Biochemist: The target is cytochrome c: MLAIAVALSLGAGGRTPAAPSPRDRALLERGRMLVAYGSCNDCHTPGWRESDAFPAARWMTGTAIGFRGPWGTIYPTNVRLRFQQSTESDWLHEIATRAGHPPMKWTDLRALGLDDRRAIYRFIRSLGPAGAPAPRDVPPGREPATPYYDVNPQPAG

The starting minibinder is: MSKEEEARKVFKEMLDEYAKGNMEAIFYGDLDEKFIKILMSMPDEEGLKVYREYFREFLKMLPFRR

Here is the predicted structure of the unmutated complex.
Amino acid sequence: MLAIAVALSLGAGGRTPAAPSPRDRALLERGRMLVAYGSCNDCHTPGWRESDAFPAARWMTGTAIGFRGPWGTIYPTNVRLRFQQSTESDWLHEIATRAGHPPMKWTDLRALGLDDRRAIYRFIRSLGPAGAPAPRDVPPGREPATPYYDVNPQPAG
Amino acid sequence: MSKEEEARKVFKEMLDEYAKGNMEAIFYGDLDEKFIKILMSMPDEEGLKVYREYFREFLKMLPFRR
């Protein structure tokens, strides 16, 4: 029988996880709001447009439904997995510089203040990894194997 | 006219231009810049509501291919 009550009051240098500051909590709440209502979920969370009741555990895992245009077919990425492989600084740089392809409007993200850009990253990062990677992009001229939305303008009638 | 009404007028113009074949009106043009400036001048909840409305209208215009 082992009793260890003795010395550990001395050697307990173990770290206590820092409680999130009020500012950290506010940033996470802000990120949640932006992801939920800023249209991130509309494309990156399967089923979101039909119902806003999905728990955050299901958010931002990407989809296998493509968006096809002159650039080929692109897919809403699994941002939960992407953010495991990239930093907040990488995200801020990507917003500042990336043109991308419709419908992902990187230019609209540039209108957000710096704290909002951080809030999005930190919220999605806080959800942890989930799901599988979205399919790889399909080059122009190749038919995708998946369903897709046609982004080319359609004649009005 | 309220900022909300003004923003809706601009995004409907963007969607009309897209329907005519002008993809840049949606993604990179002066109308998009004007739209976003109006939204950023609004309270957050109102601006996000209008942005989501616009984006969902745009997505509805896209044919789905099996």

Structural biologist: Every structure and change in binding here is computed, not measured.

Biochemist: Is a candidate with the binder swaps R56N and P63V better than the start, worse, or tied?

Structural biologist: Tied in predicted binding, so the start stays. Asn56 gives up Arg56's salt bridges to target Asp42 and Asp52. Val63 keeps the proline's backbone hydrogen bond to target Asp150 and still rests against Gln154. The salt bridges seem dispensable, unless the valine compensates.

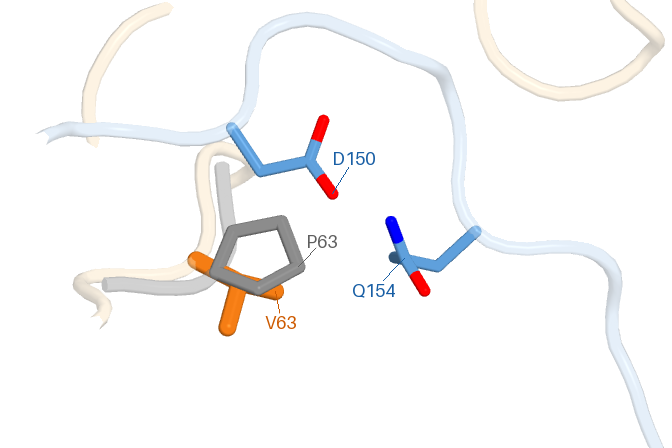
P63V beside target Asp150 and Gln154, with the old side chain gray, the new one orange and target residues blue. Throughout, dashed lines are the polar contacts of just the one model drawn; the text counts only contacts that most of the models share.

Biochemist: Do M23I and F27S raise binding?

Structural biologist: They are predicted to, and this becomes the best design so far. Ile23 keeps methionine's contacts with target Trp71 and Pro153 and adds Pro70, so its branched shape may suit that nonpolar patch. Ser27 loses phenylalanine's packing against target Lys105 and Val151, but stays on Pro102 and hydrogen-bonds to Lys105 through its backbone. Binder Ile26 and Phe58 also settle onto target Pro102 and Pro103, respectively. Either swap could be responsible.

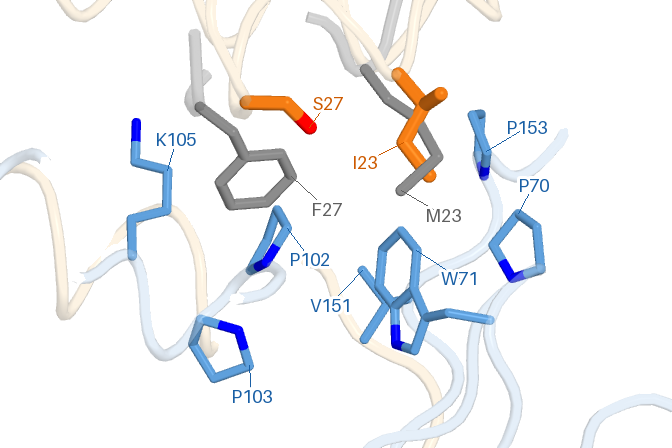
M23I and F27S among target Pro70, Trp71, Pro102, Lys105 and Pro153.

Biochemist: Are D44Y and Y51V likely to make the binder stickier?

Structural biologist: No, it is predicted to be far less sticky than the best design so far. In the third helix, Tyr44 forfeits aspartate's salt bridge to target Arg30. Tyr51 lay against target Gly38, Ser39 and Asp108, hydrogen-bonding to the last; valine, short and without a hydroxyl, only grazes Ser39.

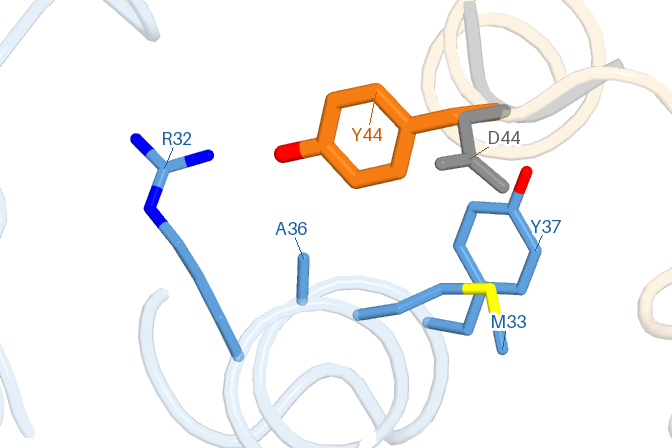
D44Y near target Met33, Ala36 and Tyr37, with the old binder laid onto the new pose.

Biochemist: How does D44E with L48Q compare in affinity with the best design so far?

Structural biologist: Its predicted affinity falls short. Glu44 preserves the salt bridge to target Arg30. Leu48, however, covered target Met33, Leu34 and Tyr37, and Gln48 keeps only Tyr37. A polar amide probably suits that greasy surface poorly. Binder Arg52 also loses its salt bridge to target Asp52.

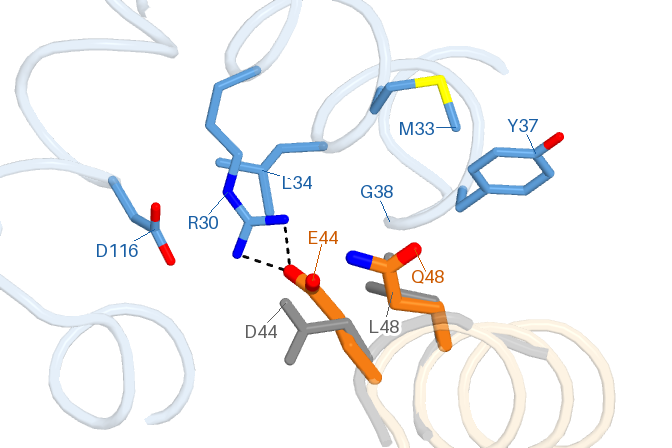
L48Q and D44E with target Arg30, Met33, Leu34 and Tyr37.

Biochemist: Better, worse or a tie for L59M with F64L?

Structural biologist: A predicted tie, and neither is kept. Met59 retains leucine's contacts with target Arg49 and Phe67 while trading Cys43 for Tyr149. In the binder's tail, Leu64 stays on target Tyr149 and exchanges phenylalanine's contacts with Ile65 and Pro147 for Tyr148. These nonpolar trades may roughly cancel.

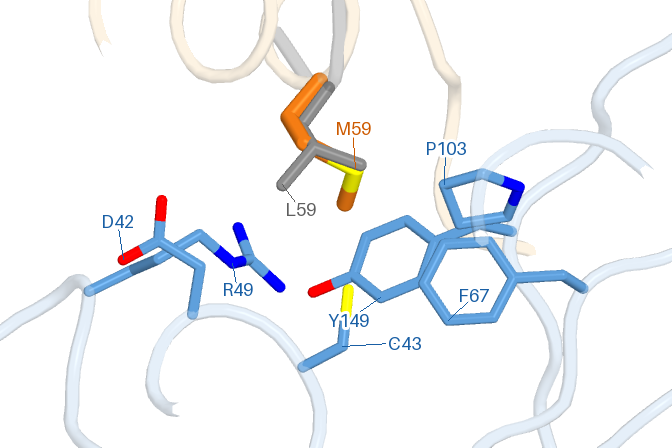
L59M among target Cys43, Arg49, Phe67 and Tyr149.

Biochemist: Tell me whether I26A with M40K raises binding.

Structural biologist: It doesn't; computed binding drops. Ile26 sat against target Pro102 and made a backbone hydrogen bond to Lys105, whereas alanine holds no lasting contact. Nearby, binder Ile23 leaves target Pro70, Trp71 and Pro153, suggesting that Ile26's bulk helps position the loop. Lys40 replaces methionine's packing against target Ala111 with a hydrogen bond to that residue's backbone.

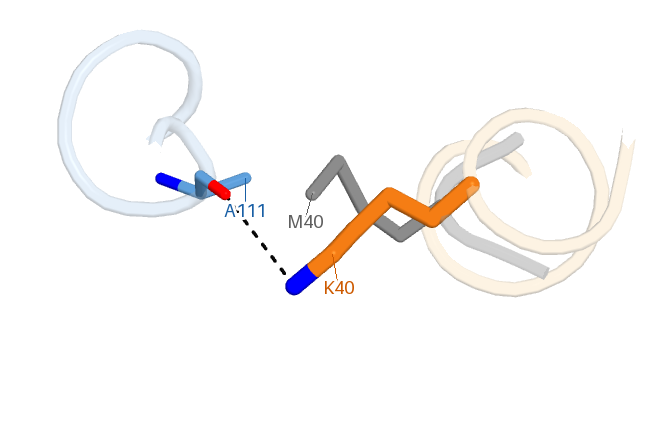
M40K next to target Ala111.

Biochemist: Would I26N and P63I make it stickier?

Structural biologist: No, much less sticky in the prediction, and the binder shifts on the target. Asn26 loses isoleucine's hold on target Pro102 and Lys105. Ile63 lies against target Phe67 and Tyr149, without proline's backbone hydrogen bond to Asp150. Binder Tyr18 also lets go of target Val151 and Pro153, so the disruption extends beyond the swapped sites.

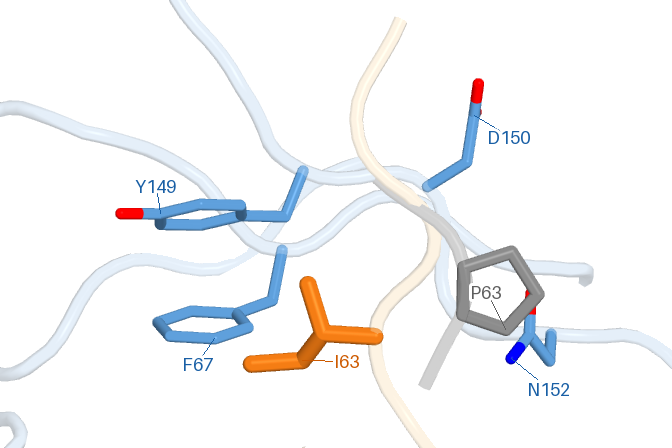
P63I near target Phe67, Tyr149 and Asp150, with the old binder laid onto the new pose.

Biochemist: Where does S27L with R65I stand against the best design so far?

Structural biologist: Below it in expected affinity. Leu27 still touches target Pro102 but lacks serine's backbone hydrogen bond to Lys105. Ile65 keeps arginine's backbone pairing and packing with target Tyr148, but an uncharged side chain cannot keep the salt bridge to Asp150. Either loss could matter.

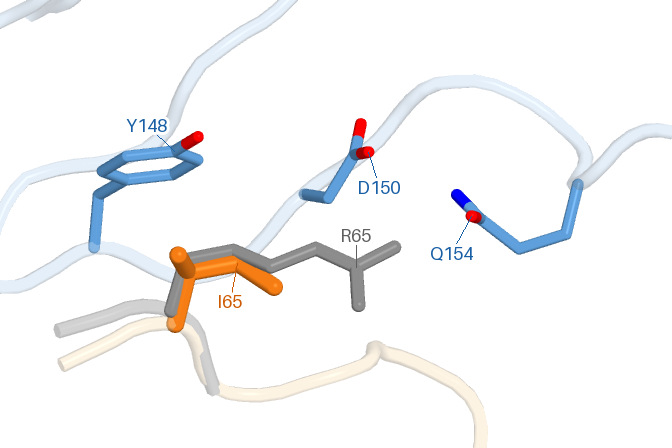
R65I with target Tyr148, Asp150 and Gln154.

Biochemist: How would you label S27P with R65M: better, worse or tied?

Structural biologist: Far worse, as modelled. Met65 likewise holds target Tyr148 and loses the Asp150 salt bridge. Pro27 contacts target Pro102 and Lys105, but the backbone hydrogen bond moves from Lys105 to Thr107. Proline's rigidity may distort the loop, since binder Ile26 comes off target Pro102.

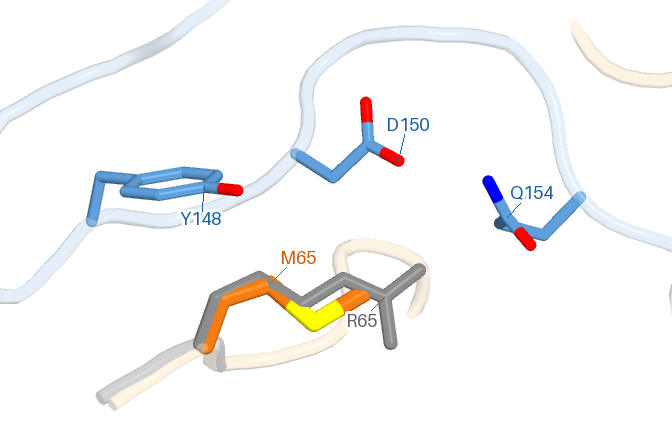
R65M with target Tyr148, Asp150 and Gln154.

Biochemist: Does binding rise with Y28S and F55M?

Structural biologist: Predicted binding does, making this the best design so far. Tyr28 touched target Ala99 and hydrogen-bonded to the Gly100 backbone; the smaller Ser28 instead sits against Thr107 and hydrogen-bonds to it. Met55 keeps phenylalanine's contacts with target Ser39 and Pro103, dropping Asp42 and Cys43. Target Lys105 regains a hydrogen bond from binder Tyr54 and loses the one from Ser27. Slimmer side chains may let this region seat better, though neither swap can claim the gain alone.

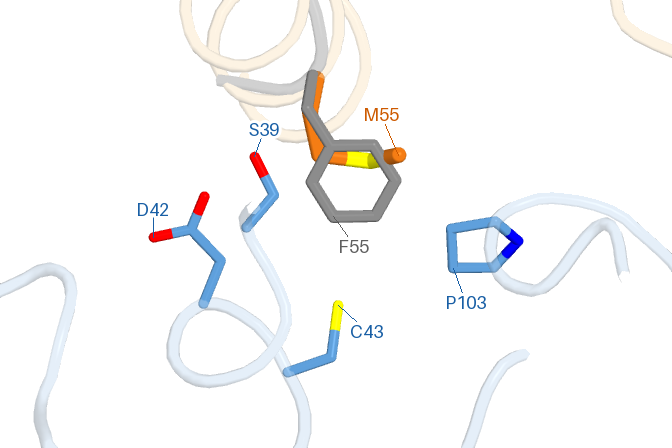
F55M among target Ser39, Asp42, Cys43 and Pro103.

Biochemist: Is a candidate with M14W and R65K likely to be stickier?

Structural biologist: No, it is computed to be far less sticky. In the first helix, residue 14 only brushes target Lys105, whether methionine or tryptophan. Lys65 stays on target Tyr148 but loses arginine's salt bridge to Asp150 and hydrogen bond to Gln154. Positive charge alone may be insufficient without arginine's reach and forked tip. Tryptophan's bulk could also contribute, as binder Ser28 and Tyr54 lose their hydrogen bonds to the target.

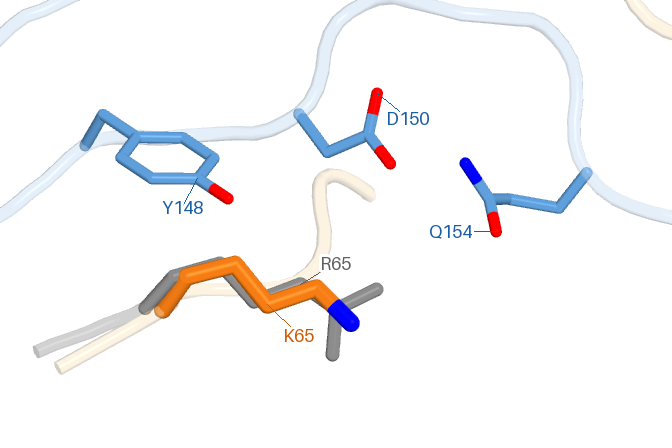
R65K with target Tyr148, Asp150 and Gln154.

Biochemist: How does affinity with I23Q and I36T compare?

Structural biologist: It is predicted to fall far short of the best design so far. Ile23 nestled among target Pro70, Trp71, Val151 and Pro153, while polar Gln23 retains only Pro153. In the second helix, Ile36 pressed against target Asp108, which the shorter threonine scarcely reaches. Lost packing at both sites is a plausible cause.

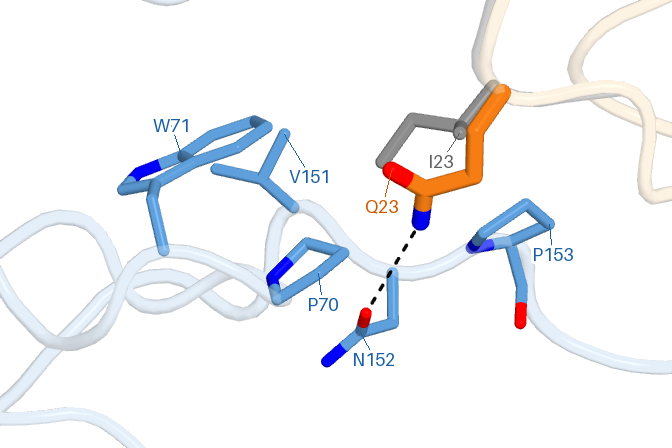
I23Q among target Pro70, Trp71, Val151 and Pro153.

Biochemist: Is I23M with M55F better, worse or level?

Structural biologist: Worse, by prediction. Both restore starting residues. Met23 keeps target Trp71 and Pro153 but misses isoleucine's contacts with Pro70 and Val151. Phe55 recovers target Asp42 and Cys43, while binder Ser28 loses its hydrogen bond to target Thr107. The ring's extra contacts apparently do not offset the losses.

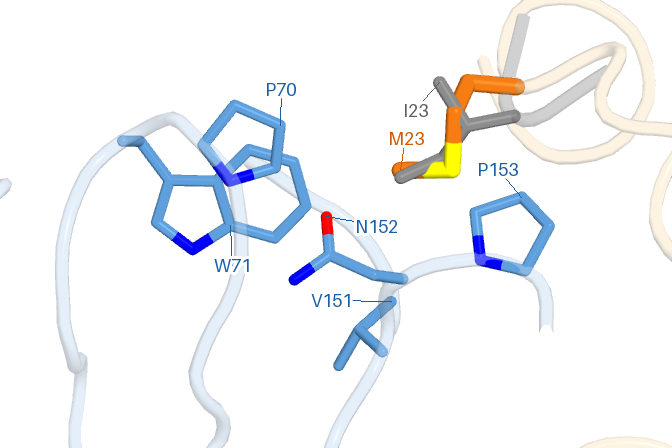
I23M among target Pro70, Trp71, Val151 and Pro153.

Biochemist: Do L59D and R66I strengthen binding?

Structural biologist: No, they are expected to weaken it. Leu59 fitted against target Cys43, Arg49, Phe67 and Pro103. Asp59 gains a salt bridge to target Arg49, but sheds the other packing and brings its negative charge close to Asp42, probably a poor exchange. Binder residue 66 hardly meets target Pro147 in either form.

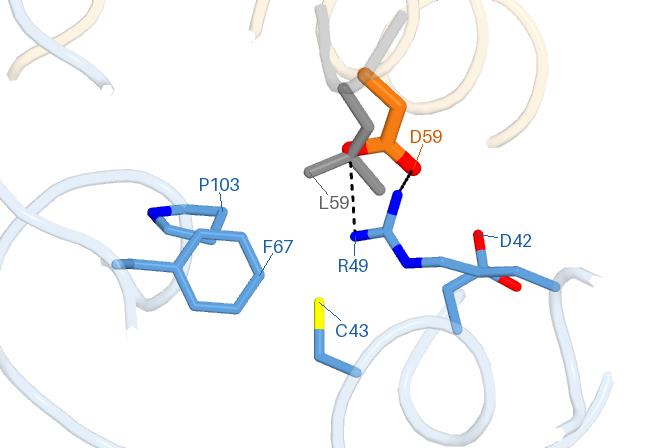
L59D among target Asp42, Cys43, Arg49, Phe67 and Pro103.

Biochemist: Should A19G and L59F make the binder stickier?

Structural biologist: No, modelled binding is about unchanged, so they are not carried forward. Residue 19 only skims target Gln154 before and after. Phe59 keeps leucine's contacts with target Cys43, Arg49 and Phe67, and reaches Tyr149 instead of Pro103. The site seems to tolerate a larger hydrophobic group.

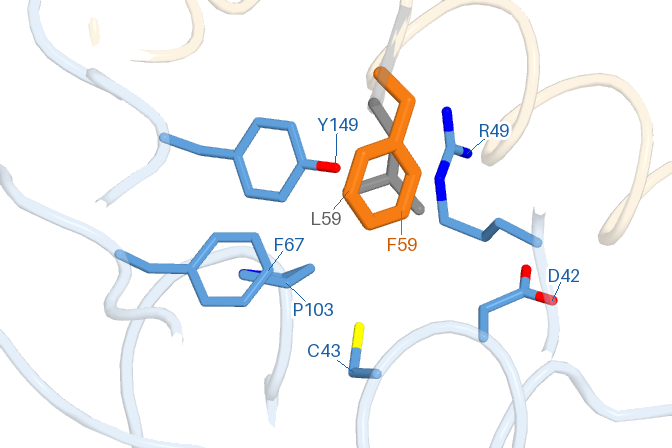
L59F among target Cys43, Arg49, Phe67, Pro103 and Tyr149.

Biochemist: How does S27F with S28Y compare with the best design so far?

Structural biologist: Its computed affinity is lower. Ser27 has only a light touch on the target in that design, whereas Phe27 lies against Pro102, Pro103 and Lys105 and makes a backbone hydrogen bond to Thr107. Tyr28 abandons serine's bond to target Thr107 for contact with Pro102. Binder Ile26 and Phe58 lose target Pro102, and binder Met55 loses target Pro103, so the two rings may displace useful neighbours.

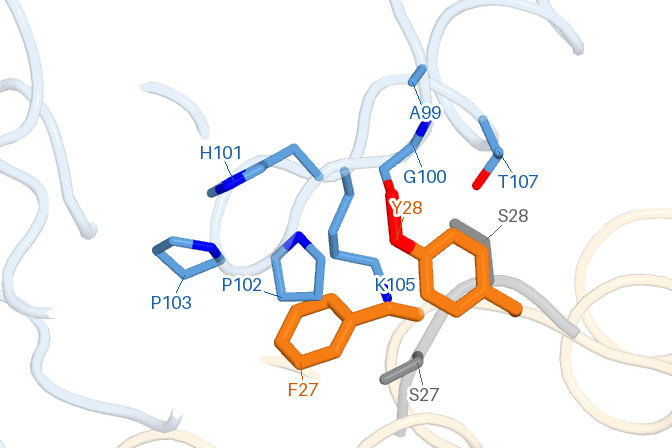
S27F and S28Y beside target Pro102, Pro103, Lys105 and Thr107.

Biochemist: Better, worse or tied for R52F with L59E?

Structural biologist: Worse in predicted binding. Binder Arg52 made only glancing contacts, and Phe52 now leans on target Tyr37 and Gly38. Glu59 behaves much like aspartate, giving up leucine's packing for a salt bridge to target Arg49 next to the like-charged Asp42. Binder Ser28 also comes away from target Thr107. Again, an acid seems ill suited to position 59.

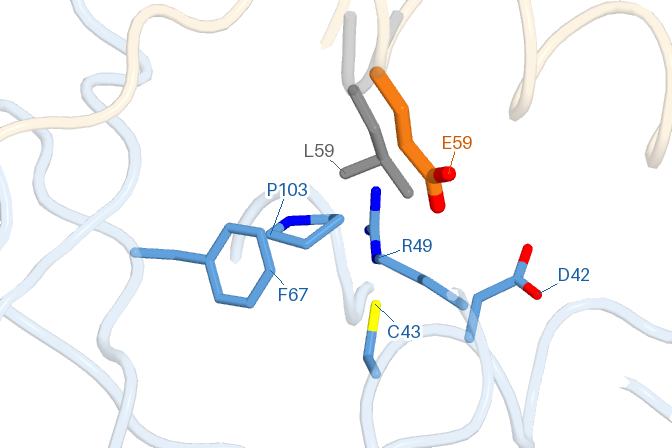
L59E among target Asp42, Cys43, Arg49, Phe67 and Pro103.

Biochemist: Does L59Y with R65W raise binding?

Structural biologist: It doesn't; predicted binding falls sharply. Tyr59 trades leucine's contact with target Pro103 for Tyr149, as the tolerated phenylalanine does. Trp65 keeps target Tyr148 but loses arginine's links to Asp150 and Gln154. That points toward position 65, although tyrosine's hydroxyl could matter too, and binder Ser28 and Tyr54 also lose hydrogen bonds.

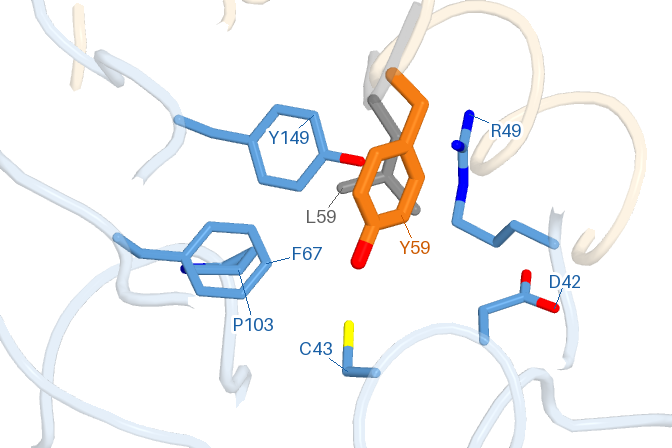
L59Y among target Cys43, Arg49, Phe67, Pro103 and Tyr149.

Biochemist: Which design is best overall?

Structural biologist: The one carrying M23I, F27S, Y28S and F55M. It is predicted to bind far better than the start, and its interface is modelled with confidence: MSKEEEARKVFKEMLDEYAKGNIEAISSGDLDEKFIKILMSMPDEEGLKVYREYMREFLKMLPFRR

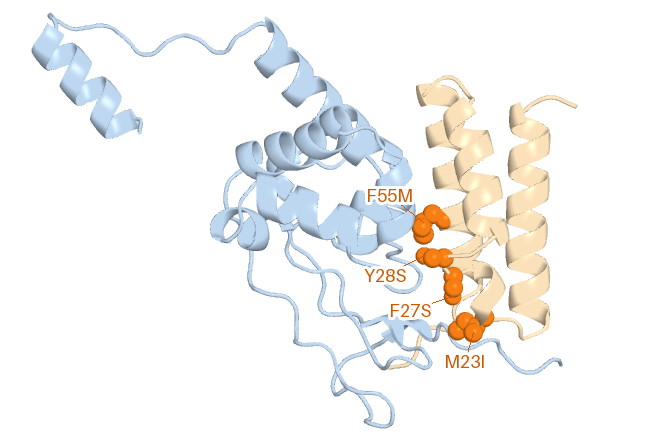
The final complex, with the target pale blue, the binder pale orange and side chains that differ from the start as orange spheres.

Biochemist: What does this target want from a binder?

Structural biologist: The swaps come in pairs, so preferences at single positions are inferences. In the loop after the binder's first helix, the predictions favor branched hydrophobic residues: Ile23 on target Pro70, Trp71, Val151 and Pro153, and Ile26 on target Pro102. They favor small serines at 27 and 28, the latter hydrogen-bonding to target Thr107.

Along the third helix, they favor an acid at 44 facing target Arg30, leucine at 48 on target Met33, Leu34 and Tyr37, and tyrosine at 51 reaching target Asp108. Methionine suits 55, and 59 accepts nonpolar leucine, methionine or phenylalanine. In the tail, they favor backbone pairing from positions 63 and 65 to target Asp150 and Tyr148, with binder Arg65 also forming a salt bridge to that aspartate.

The predictions discourage small or polar replacements at the hydrophobic sites, bulky residues at 27 and 28, and acids at 59. They also discourage replacing Arg65, since every candidate that does so fares worse, even the one with lysine.